The target is heterogeneous nuclear ribonucleoprotein H3 from Pentapetalae, or possibly one domain of it. The site lies mostly on loops, with a few strand residues alongside, and the binder is a 124-residue nanobody.

Target sequence: MPKSFDRKEASEPTPVLQMRGLPFSSGRNNISDVFKNLTLPKDAIHITCNFEGRPIGEAFVEFASEEDAKAALAKDRRTLGSRYIELFPSSSEELNEATSRGQ

Starting nanobody: QVQLQESGGGLVQPGSSLRLSCAASGFTFDDYDMHWVRQAPGKGPEWVSSIESLDGGTNYATSVKGRFSISRDNPSKTLYLQMNSLRPEDSAVYYCAADKYDERGFYSDDSSYRGQGTQVTVSS

Backbone model:
């Protein structure tokens, strides 16, 4: 009778939002200011770049909880500089895929 | 016909400064975000800096931040790169490029326009 594999404890996905429409001049400080009423985890902001290393107007933000991510979704369609930003629910899987590609 | 023509490259010693220019024609320069990209022999292209059309916001690759300064002059349709404290690893062909956000707030994977480049060589 084969031994049961230890069931891996399900890791909770980090609550993650995708940002689109960002000015490419947006740094982490500019993005964090969108969420200034929340305490973001360390290294929460992940700016997506193309294969040359250029920002493409997309970022992923990790939040400490689902409650914080829900509160952050209220910032959807807010402005950053002269642009509207859009927020979309996302996942750790989408974040990892975007940051691990050689785009 | 769209044209982007880079100039101002040359052979300089480490620690020197150079100012690159990129003259644009054939498109509405004011509506485009502008970029500098460089390519050294045997390497892939490397983004250097960008400047936004809307508010003139700038961004820099970590390797050049604090040493390089991008600017634009919309009336003359010209993009600039001031390069200070040049190092041998800055040696490359420097290209200007132009992109415009699409309606969804993304750049295309392909830059809309790119120039033919100007050679910068930093050597003792």
């Amino acid at each position: 009778m084969p031994k049961s594999f230890d069931r891996k404890e399900a890791s909770e996905p980090t609550p993650v939002l995708q940002m689109r429409g960002l000015p490419f001049s947006s740094g982490r400080n500019n993005i964090s200011d969108v969420f200034k009423n929340l305490t973001l985890p360390k290294d929460a902001i992940h700016i997506t770049c193309n294969f040359e290393g250029r920002p493409i107007g997309e970022a992923f933000v990790e939040f400490a909880s689902e409650e914080d991510a829900k509160a952050a979704l209220a910032k959807d369609r807010r402005t950053l500089g002269s642009r509207y930003i859009e927020l979309f629910p996302s996942s750790s899987e989408e974040l990892n895929e975007a940051t691990s590609r050689g785009q | 016909q769209v044209q982007l023509q880079e100039s101002g490259g040359g052979l300089v010693q480490p620690g020197s400064s150079l100012r690159l220019s990129c003259a644009a024609s054939g498109f509405t320069f004011d509506d485009y975000d502008m970029h500098w990209v460089r390519q050294a022999p045997g390497k892939g292209p490397e983004w250097v800096s960008s400047i936004e059309s809307l508010d003139g916001g700038t961004n820099y690759a970590t390797s050049v931040k604090g040493r390089f300064s991008i600017s634009r002059d919309n009336p003359s349709k010209t993009l600039y790169l001031q390069m200070n404290s040049l190092r041998p690893e800055d040696s490359a062909v420097y290209y200007c490029a132009a992109d415009k956000y699409d309606e969804r707030g993304f750049y295309s994977d392909d830059s809309s326009y790119r120039g033919q480049g100007t050679q910068v060589t930093v050597s003792s």

Numbering runs sequentially along each chain, not by an antibody scheme. The target's loops contribute Gly21 to Ser25, Phe51 to Ile56, Ser82 and Arg83, and its strands add Arg20, Glu86 and Phe88. Every structure and change in binding here is predicted, not measured. Each mutant is made from and compared with the parent, the best design so far.

The binder's Ser50, in CDR2, only grazes the target's Phe24 and Arg54. Is serine 50 to tyrosine harmful or helpful?

Result: Harmful, by prediction, so the starting design remains the parent. The mutant cannot be placed reliably on the target. A large ring may not fit where serine does.

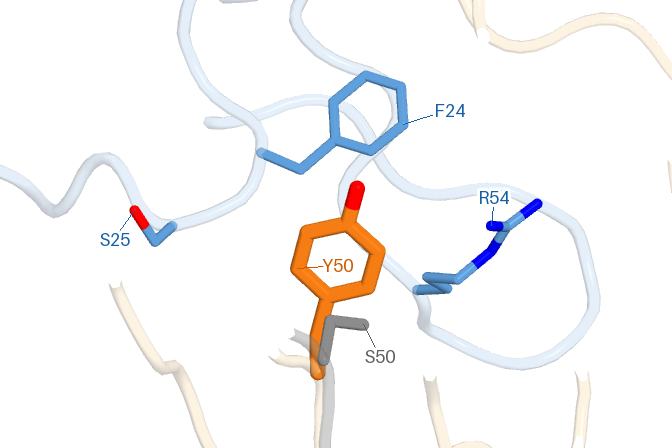
Serine 50 to tyrosine, with the old side chain gray, the new one orange, and target Phe24, Ser25 and Arg54 blue. Here and below, any dashes link polar atoms that lie close in one sampled model; the text goes by what most predictions agree on, which may be fewer bonds.

In CDR3, Tyr101 hydrogen-bonds to the backbone of target Leu22 and rests against target Arg83. How would tyrosine 101 to methionine change the binder's engagement with the target?

Result: It strengthens predicted engagement, and this mutant becomes the parent. Met101 gives up the hydrogen bond and lies against target Gly21 and Arg83. The binder's Gly105 and Tyr107 gain backbone-to-backbone hydrogen bonds with target Gly21 and Ile56, respectively, and its Asn59 settles against target Phe24. A flexible side chain may let CDR3 sit closer.

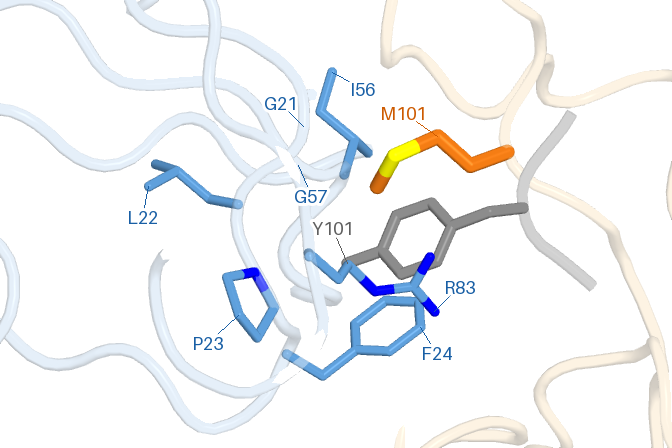
Tyrosine 101 to methionine, with target Gly21, Leu22, Phe24, Ile56 and Arg83.

The binder's Glu52, in CDR2, contacts target Pro23 and Phe24, hydrogen-bonds to the target backbone at Phe24 and Ser25, and forms a salt bridge with target Arg83. Which direction does affinity move with glutamate 52 to methionine?

Result: Steeply downward, as computed, and glutamate stays. No dependable binding arrangement emerges, probably because methionine cannot replace the carboxylate's polar interactions.

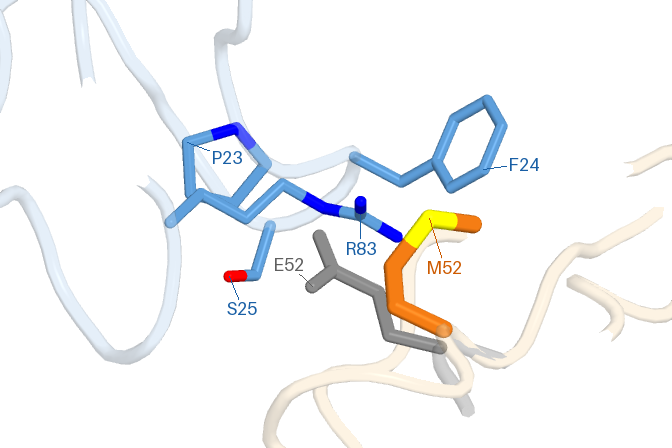
Glutamate 52 to methionine, overlaid on the parent's pose, with target Pro23, Phe24, Ser25 and Arg83.

Ser112, in CDR3, has no consistent contact with the target. Is serine 112 to leucine harmful or helpful?

Result: Very harmful, the prediction suggests, and the parent stands. The mutant's placement is uncertain, and the contacts do not explain the loss.

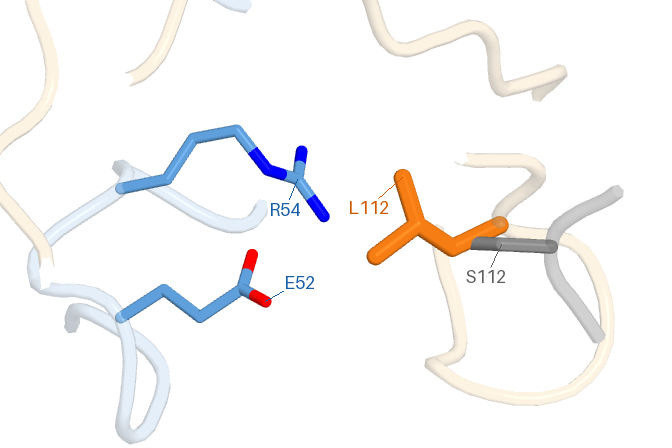
Serine 112 to leucine, with target Glu52 and Arg54.

The parent's Met101 lies against target Gly21 and Arg83. How would methionine 101 to glutamate change engagement?

Result: It greatly weakens modelled engagement, so methionine is kept. No trustworthy complex is found. Although an acid might seem suited to Arg83, burying a charge beside the target's backbone may cost more than it returns.

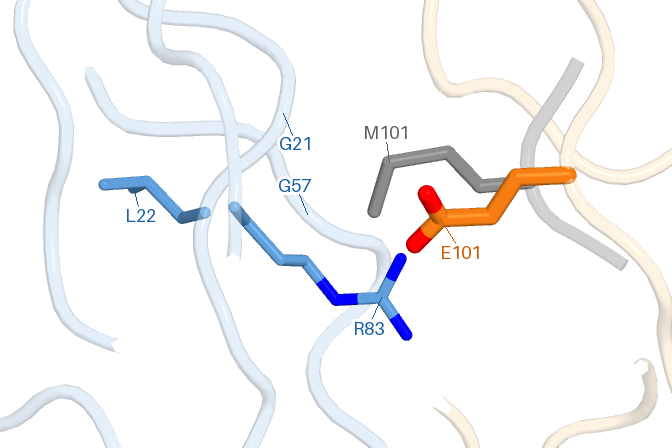
Methionine 101 to glutamate, overlaid on the parent's pose, with target Gly21, Leu22, Gly57 and Arg83.

The parent's Ser112 still has no regular partner on the target. Which way does affinity move with serine 112 to tryptophan?

Result: Far downward in the prediction, with no settled placement, and serine stays. Both replacements are bulky and hydrophobic, so a small polar residue may be needed for the shape of CDR3.

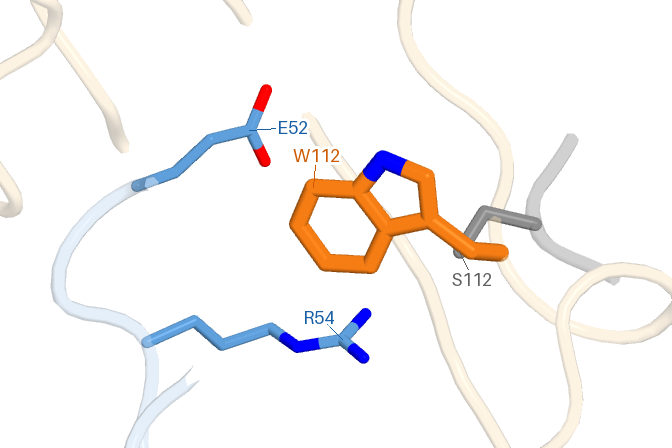
Serine 112 to tryptophan, with target Glu52 and Arg54.

The binder's Glu52 holds the target loop from Pro23 to Ser25 and pairs with target Arg83. Is glutamate 52 to aspartate harmful or helpful?

Result: Neither, apparently: predicted binding is about the same, and the parent is retained. The shorter Asp52 keeps only the salt bridge. Set beside the methionine mutant, this suggests that an acidic group matters more here than reach.

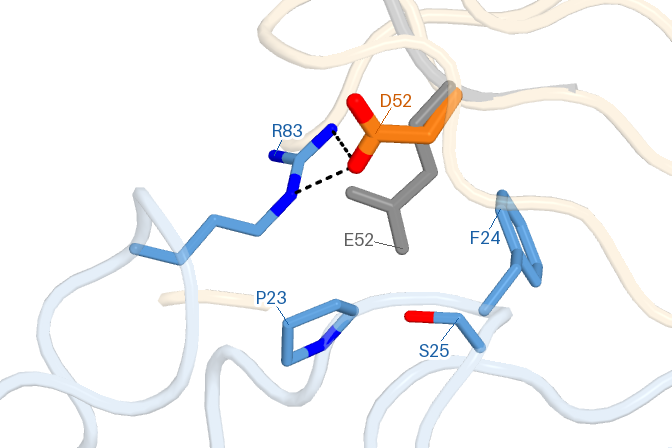
Glutamate 52 to aspartate, with target Pro23, Phe24, Ser25 and Arg83.

In CDR1, Asp33 touches target Phe24 and makes a salt bridge with target Arg83. How would aspartate 33 to methionine change engagement?

Result: It sharply weakens computed engagement and is not carried forward. The binder's position becomes uncertain. Losing a charge partner for Arg83, crowding Phe24, or both could be responsible.

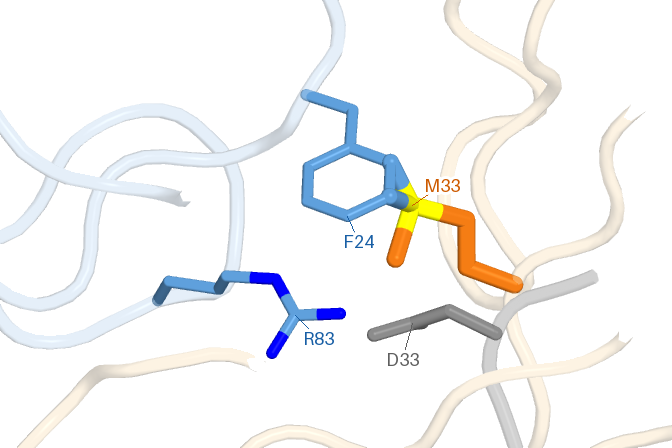
Aspartate 33 to methionine, with target Phe24 and Arg83.

His35, in CDR1, sits against target Phe24 and Arg54 and hydrogen-bonds to the latter, while Gly105, in CDR3, shares a backbone hydrogen bond with target Gly21. Which direction does affinity move with histidine 35 to tyrosine plus glycine 105 to tyrosine?

Result: Predicted affinity falls a long way, and the parent stands. The complex cannot be modelled with confidence. Either ring might crowd the interface, but the two effects cannot be separated.

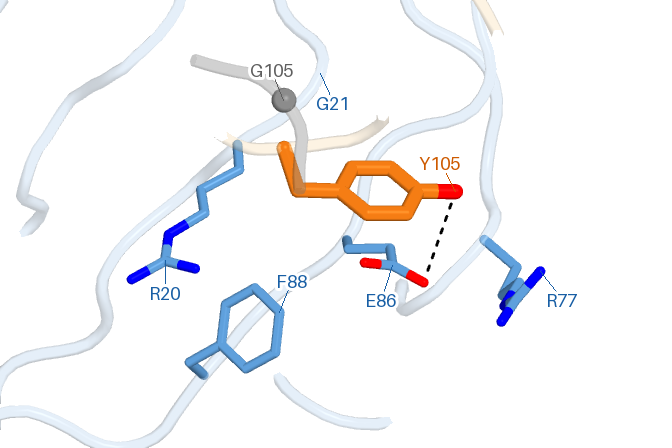
Glycine 105 to tyrosine, with target Arg20, Gly21, Arg77, Glu86 and Phe88.

Asp55, in CDR2, rests against target Ser82. Is aspartate 55 to tyrosine harmful or helpful?

Result: Neither, as far as the prediction shows, so aspartate stays. Tyr55 also rests against Ser82, suggesting room to spare. The salt bridge from binder Glu52 to target Arg83 disappears, so that pairing alone may not be essential.

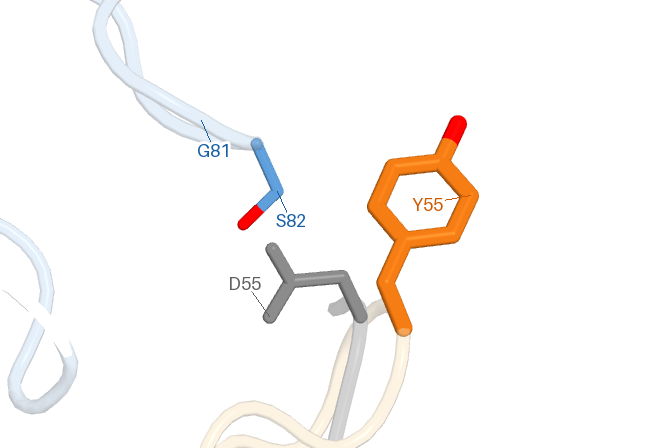
Aspartate 55 to tyrosine, with target Gly81 and Ser82.

Also in CDR2, Leu54 leans on target Ser82 and Arg83. How would leucine 54 to isoleucine change engagement?

Result: It leaves predicted engagement essentially unchanged, and leucine is kept. Ile54 only brushes Ser82, and binder Tyr107 loses a hydrogen bond to Arg83. A hydrophobic residue of similar size seems sufficient.

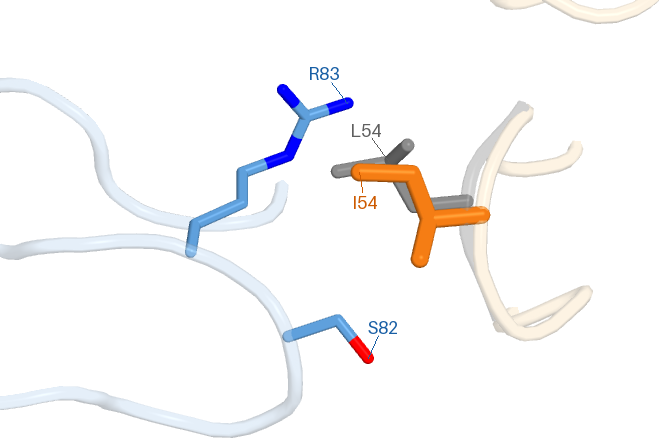
Leucine 54 to isoleucine, with target Ser82 and Arg83.

In CDR3, Met101 contacts target Gly21 and Arg83. The same loop's Tyr107 lies against target Phe24 and Ile56, pairs backbones with Ile56 and hydrogen-bonds to Arg83. Which way does affinity move with methionine 101 to arginine plus tyrosine 107 to valine?

Result: Upward, by prediction, and the double mutant becomes the parent. Arg101 hydrogen-bonds to the backbone of target Leu22 and meets Phe24, though it brings a like charge near Arg83. Val107 has no lasting contact. Binder Asn59 gains contact with target Ser25, while binder Glu52, Gly105 and Phe106 lose their links to target Ser25, Gly21 and Glu58, respectively. Arginine's new contacts may outweigh these losses, but neither mutation can be credited alone.

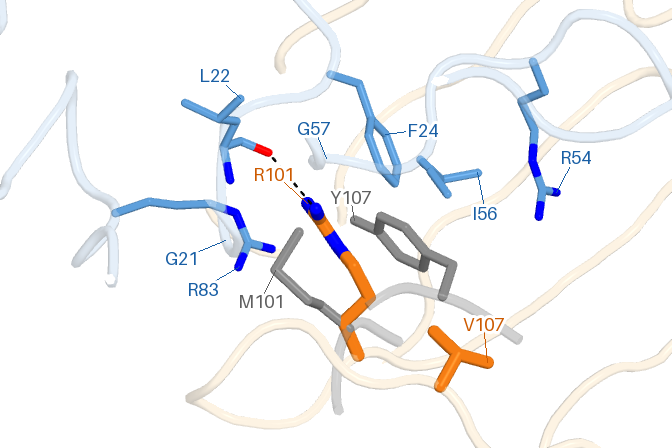
Methionine 101 to arginine and tyrosine 107 to valine, with target Gly21, Leu22, Phe24, Ile56 and Arg83.

The parent's Arg101 now touches target Phe24 and bonds to the backbone of target Leu22, close to the target's positive Arg83. Is arginine 101 to glutamate harmful or helpful?

Result: Severely harmful, as modelled, and arginine stays. Once more glutamate here yields no reliable complex. It cannot donate a hydrogen bond to a backbone carbonyl, and the binder's Asp33 and Glu52 may already supply enough negative charge around Arg83.

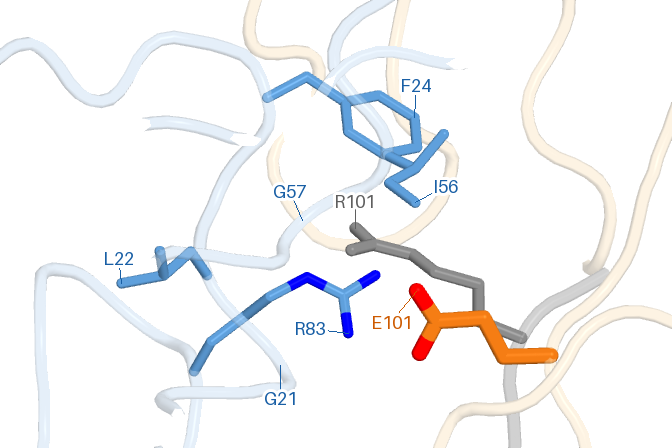
Arginine 101 to glutamate, overlaid on the parent's pose, with target Gly21, Leu22, Phe24 and Arg83.

Asp99, in CDR3, forms a salt bridge with target Arg54. How would aspartate 99 to glutamine change engagement?

Result: It greatly strengthens predicted engagement, making this mutant the parent. Gln99 holds Arg54 by a hydrogen bond instead. Binder Phe106 gains contacts with target Gly21 and Glu86, and binder Val107 reaches target Phe24. A neutral amide may be easier to bury than an acid, letting CDR3 seat more fully.

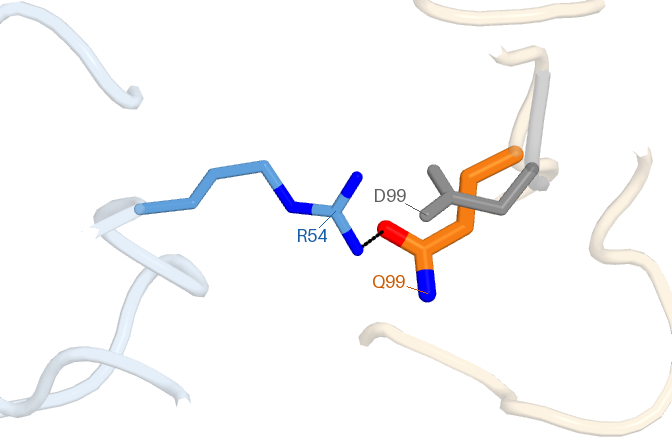
Aspartate 99 to glutamine, with target Arg54.

The binder's Leu54 still lies against target Ser82 and Arg83. Which direction does affinity move with leucine 54 to glutamine?

Result: Sharply downward, as computed, so leucine remains. Gln54 only skims both residues. Isoleucine also loosened contact, in an earlier parent, at no evident cost, so the loss of hydrophobic character is the likelier cause.

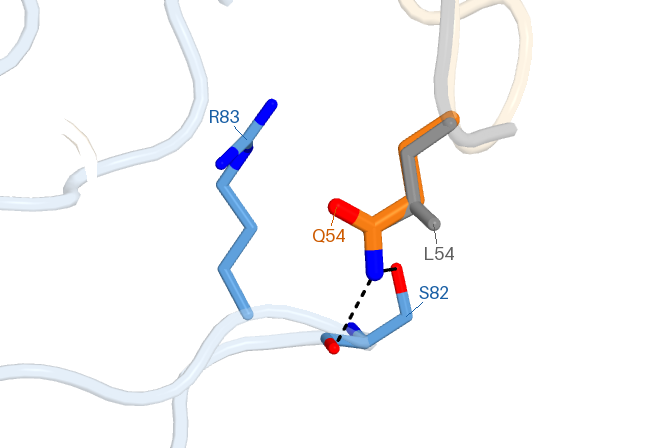
Leucine 54 to glutamine, with target Ser82 and Arg83.

The parent's Gln99 hydrogen-bonds to target Arg54. Is glutamine 99 to glutamate harmful or helpful?

Result: Harmful, according to the prediction, and glutamine is kept. The salt bridge returns, but binder Phe106 lets go of target Gly21 and Glu86, and binder Asp55 loses a hydrogen bond to target Ser82. Glutamate and glutamine are nearly the same size, so neutrality probably accounts for at least part of glutamine's advantage over both acids.

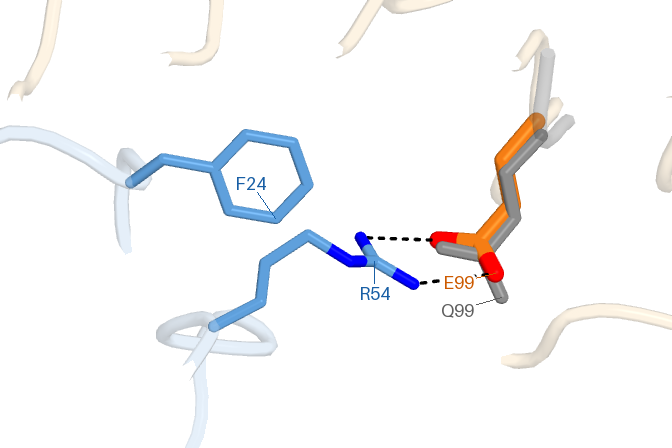
Glutamine 99 to glutamate, with target Phe24 and Arg54.

In this parent, Arg101 bonds to the backbone of target Leu22 and lies against target Phe24 and Arg83. How would arginine 101 to histidine change engagement?

Result: It weakens expected engagement by a wide margin, and arginine stays. His101 touches and hydrogen-bonds to Arg83 but misses Leu22 and Phe24, while binder Val107 parts from target Phe24 and Ile56. Reach seems to matter more than relieving the like-charge pairing.

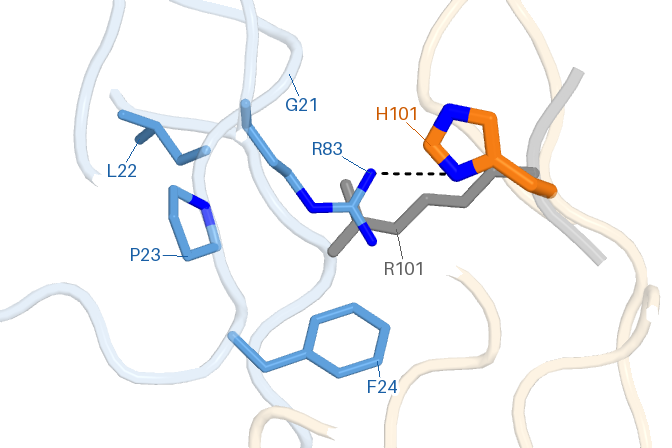
Arginine 101 to histidine, with target Gly21, Leu22, Pro23, Phe24 and Arg83.

Back in CDR1, His35 rests against target Phe24 and Arg54. Which way does affinity move with histidine 35 to glutamine?

Result: Downward in the prediction, leaving the parent in place. Gln35 keeps the Arg54 contact but loses Phe24. Histidine's compact ring may be what lets it touch both.

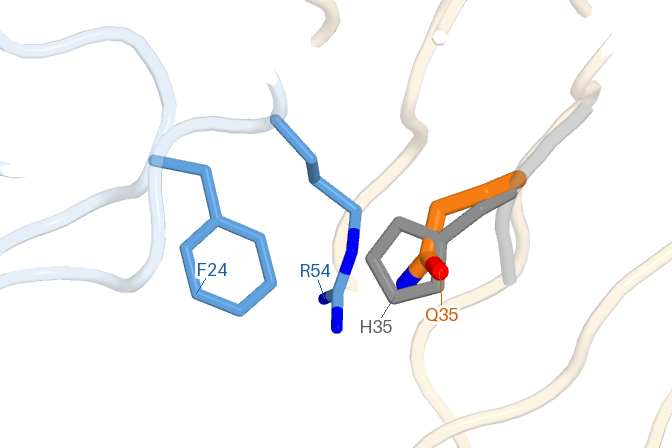
Histidine 35 to glutamine, with target Phe24 and Arg54.

While binder His35 spans target Phe24 and Arg54, Phe106 in CDR3 covers target Arg20, Gly21, Glu86 and Phe88. Is histidine 35 to tyrosine plus phenylalanine 106 to glutamine harmful or helpful?

Result: Harmful, as modelled, and neither mutation is kept. Tyr35 touches only Arg54, and Gln106 only Arg20. Lost packing at either position could explain the decline, and their shares are unknown.

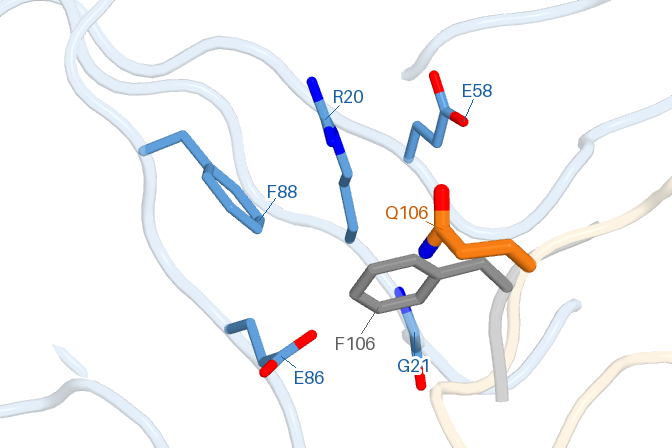
Phenylalanine 106 to glutamine, with target Arg20, Gly21, Glu58, Glu86 and Phe88.

The best design overall carries aspartate 99 to glutamine, tyrosine 101 to arginine (by way of methionine) and tyrosine 107 to valine, all in CDR3. It is predicted to bind far better than the starting nanobody, and its interface is modelled with confidence.

Final nanobody: QVQLQESGGGLVQPGSSLRLSCAASGFTFDDYDMHWVRQAPGKGPEWVSSIESLDGGTNYATSVKGRFSISRDNPSKTLYLQMNSLRPEDSAVYYCAAQKRDERGFVSDDSSYRGQGTQVTVSS

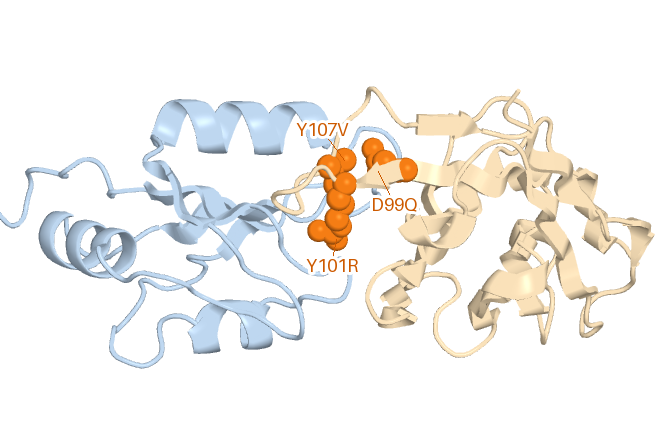
The whole final complex, with the target pale blue, the binder pale orange and the side chains that differ from the start as orange spheres.

The predictions favor a binder that surrounds target Phe24, here with its own Asp33, His35, Glu52, Asn59, Arg101 and Val107. Near target Arg83 they favor acids at binder positions 33 and 52 and a hydrophobic leucine or isoleucine at 54, while 55 accepts aspartate or tyrosine. Binder position 101 does best with a long, flexible, non-acidic side chain: methionine, or arginine in the company of Val107. Facing target Arg54, the preferred binder residues are histidine at 35 and neutral glutamine at 99, even though an acid at 99 makes a salt bridge.

On the target's strands, the binder's aromatic Phe106 supplies broad packing and its Arg104 pairs with target Glu86. Framework residues Val37, Pro45, Trp47 and Arg114 hold the target loop from Phe51 to Pro55, though no mutant tests them or Arg104.

In the binder, the predictions argue against glutamate or histidine at 101, an acid at 99, methionine at 33 or 52, and glutamine at 35 or 54. They also disfavor bulky replacements for Ser50 and Ser112, a reminder that a residue with little or no target contact is not necessarily free to change.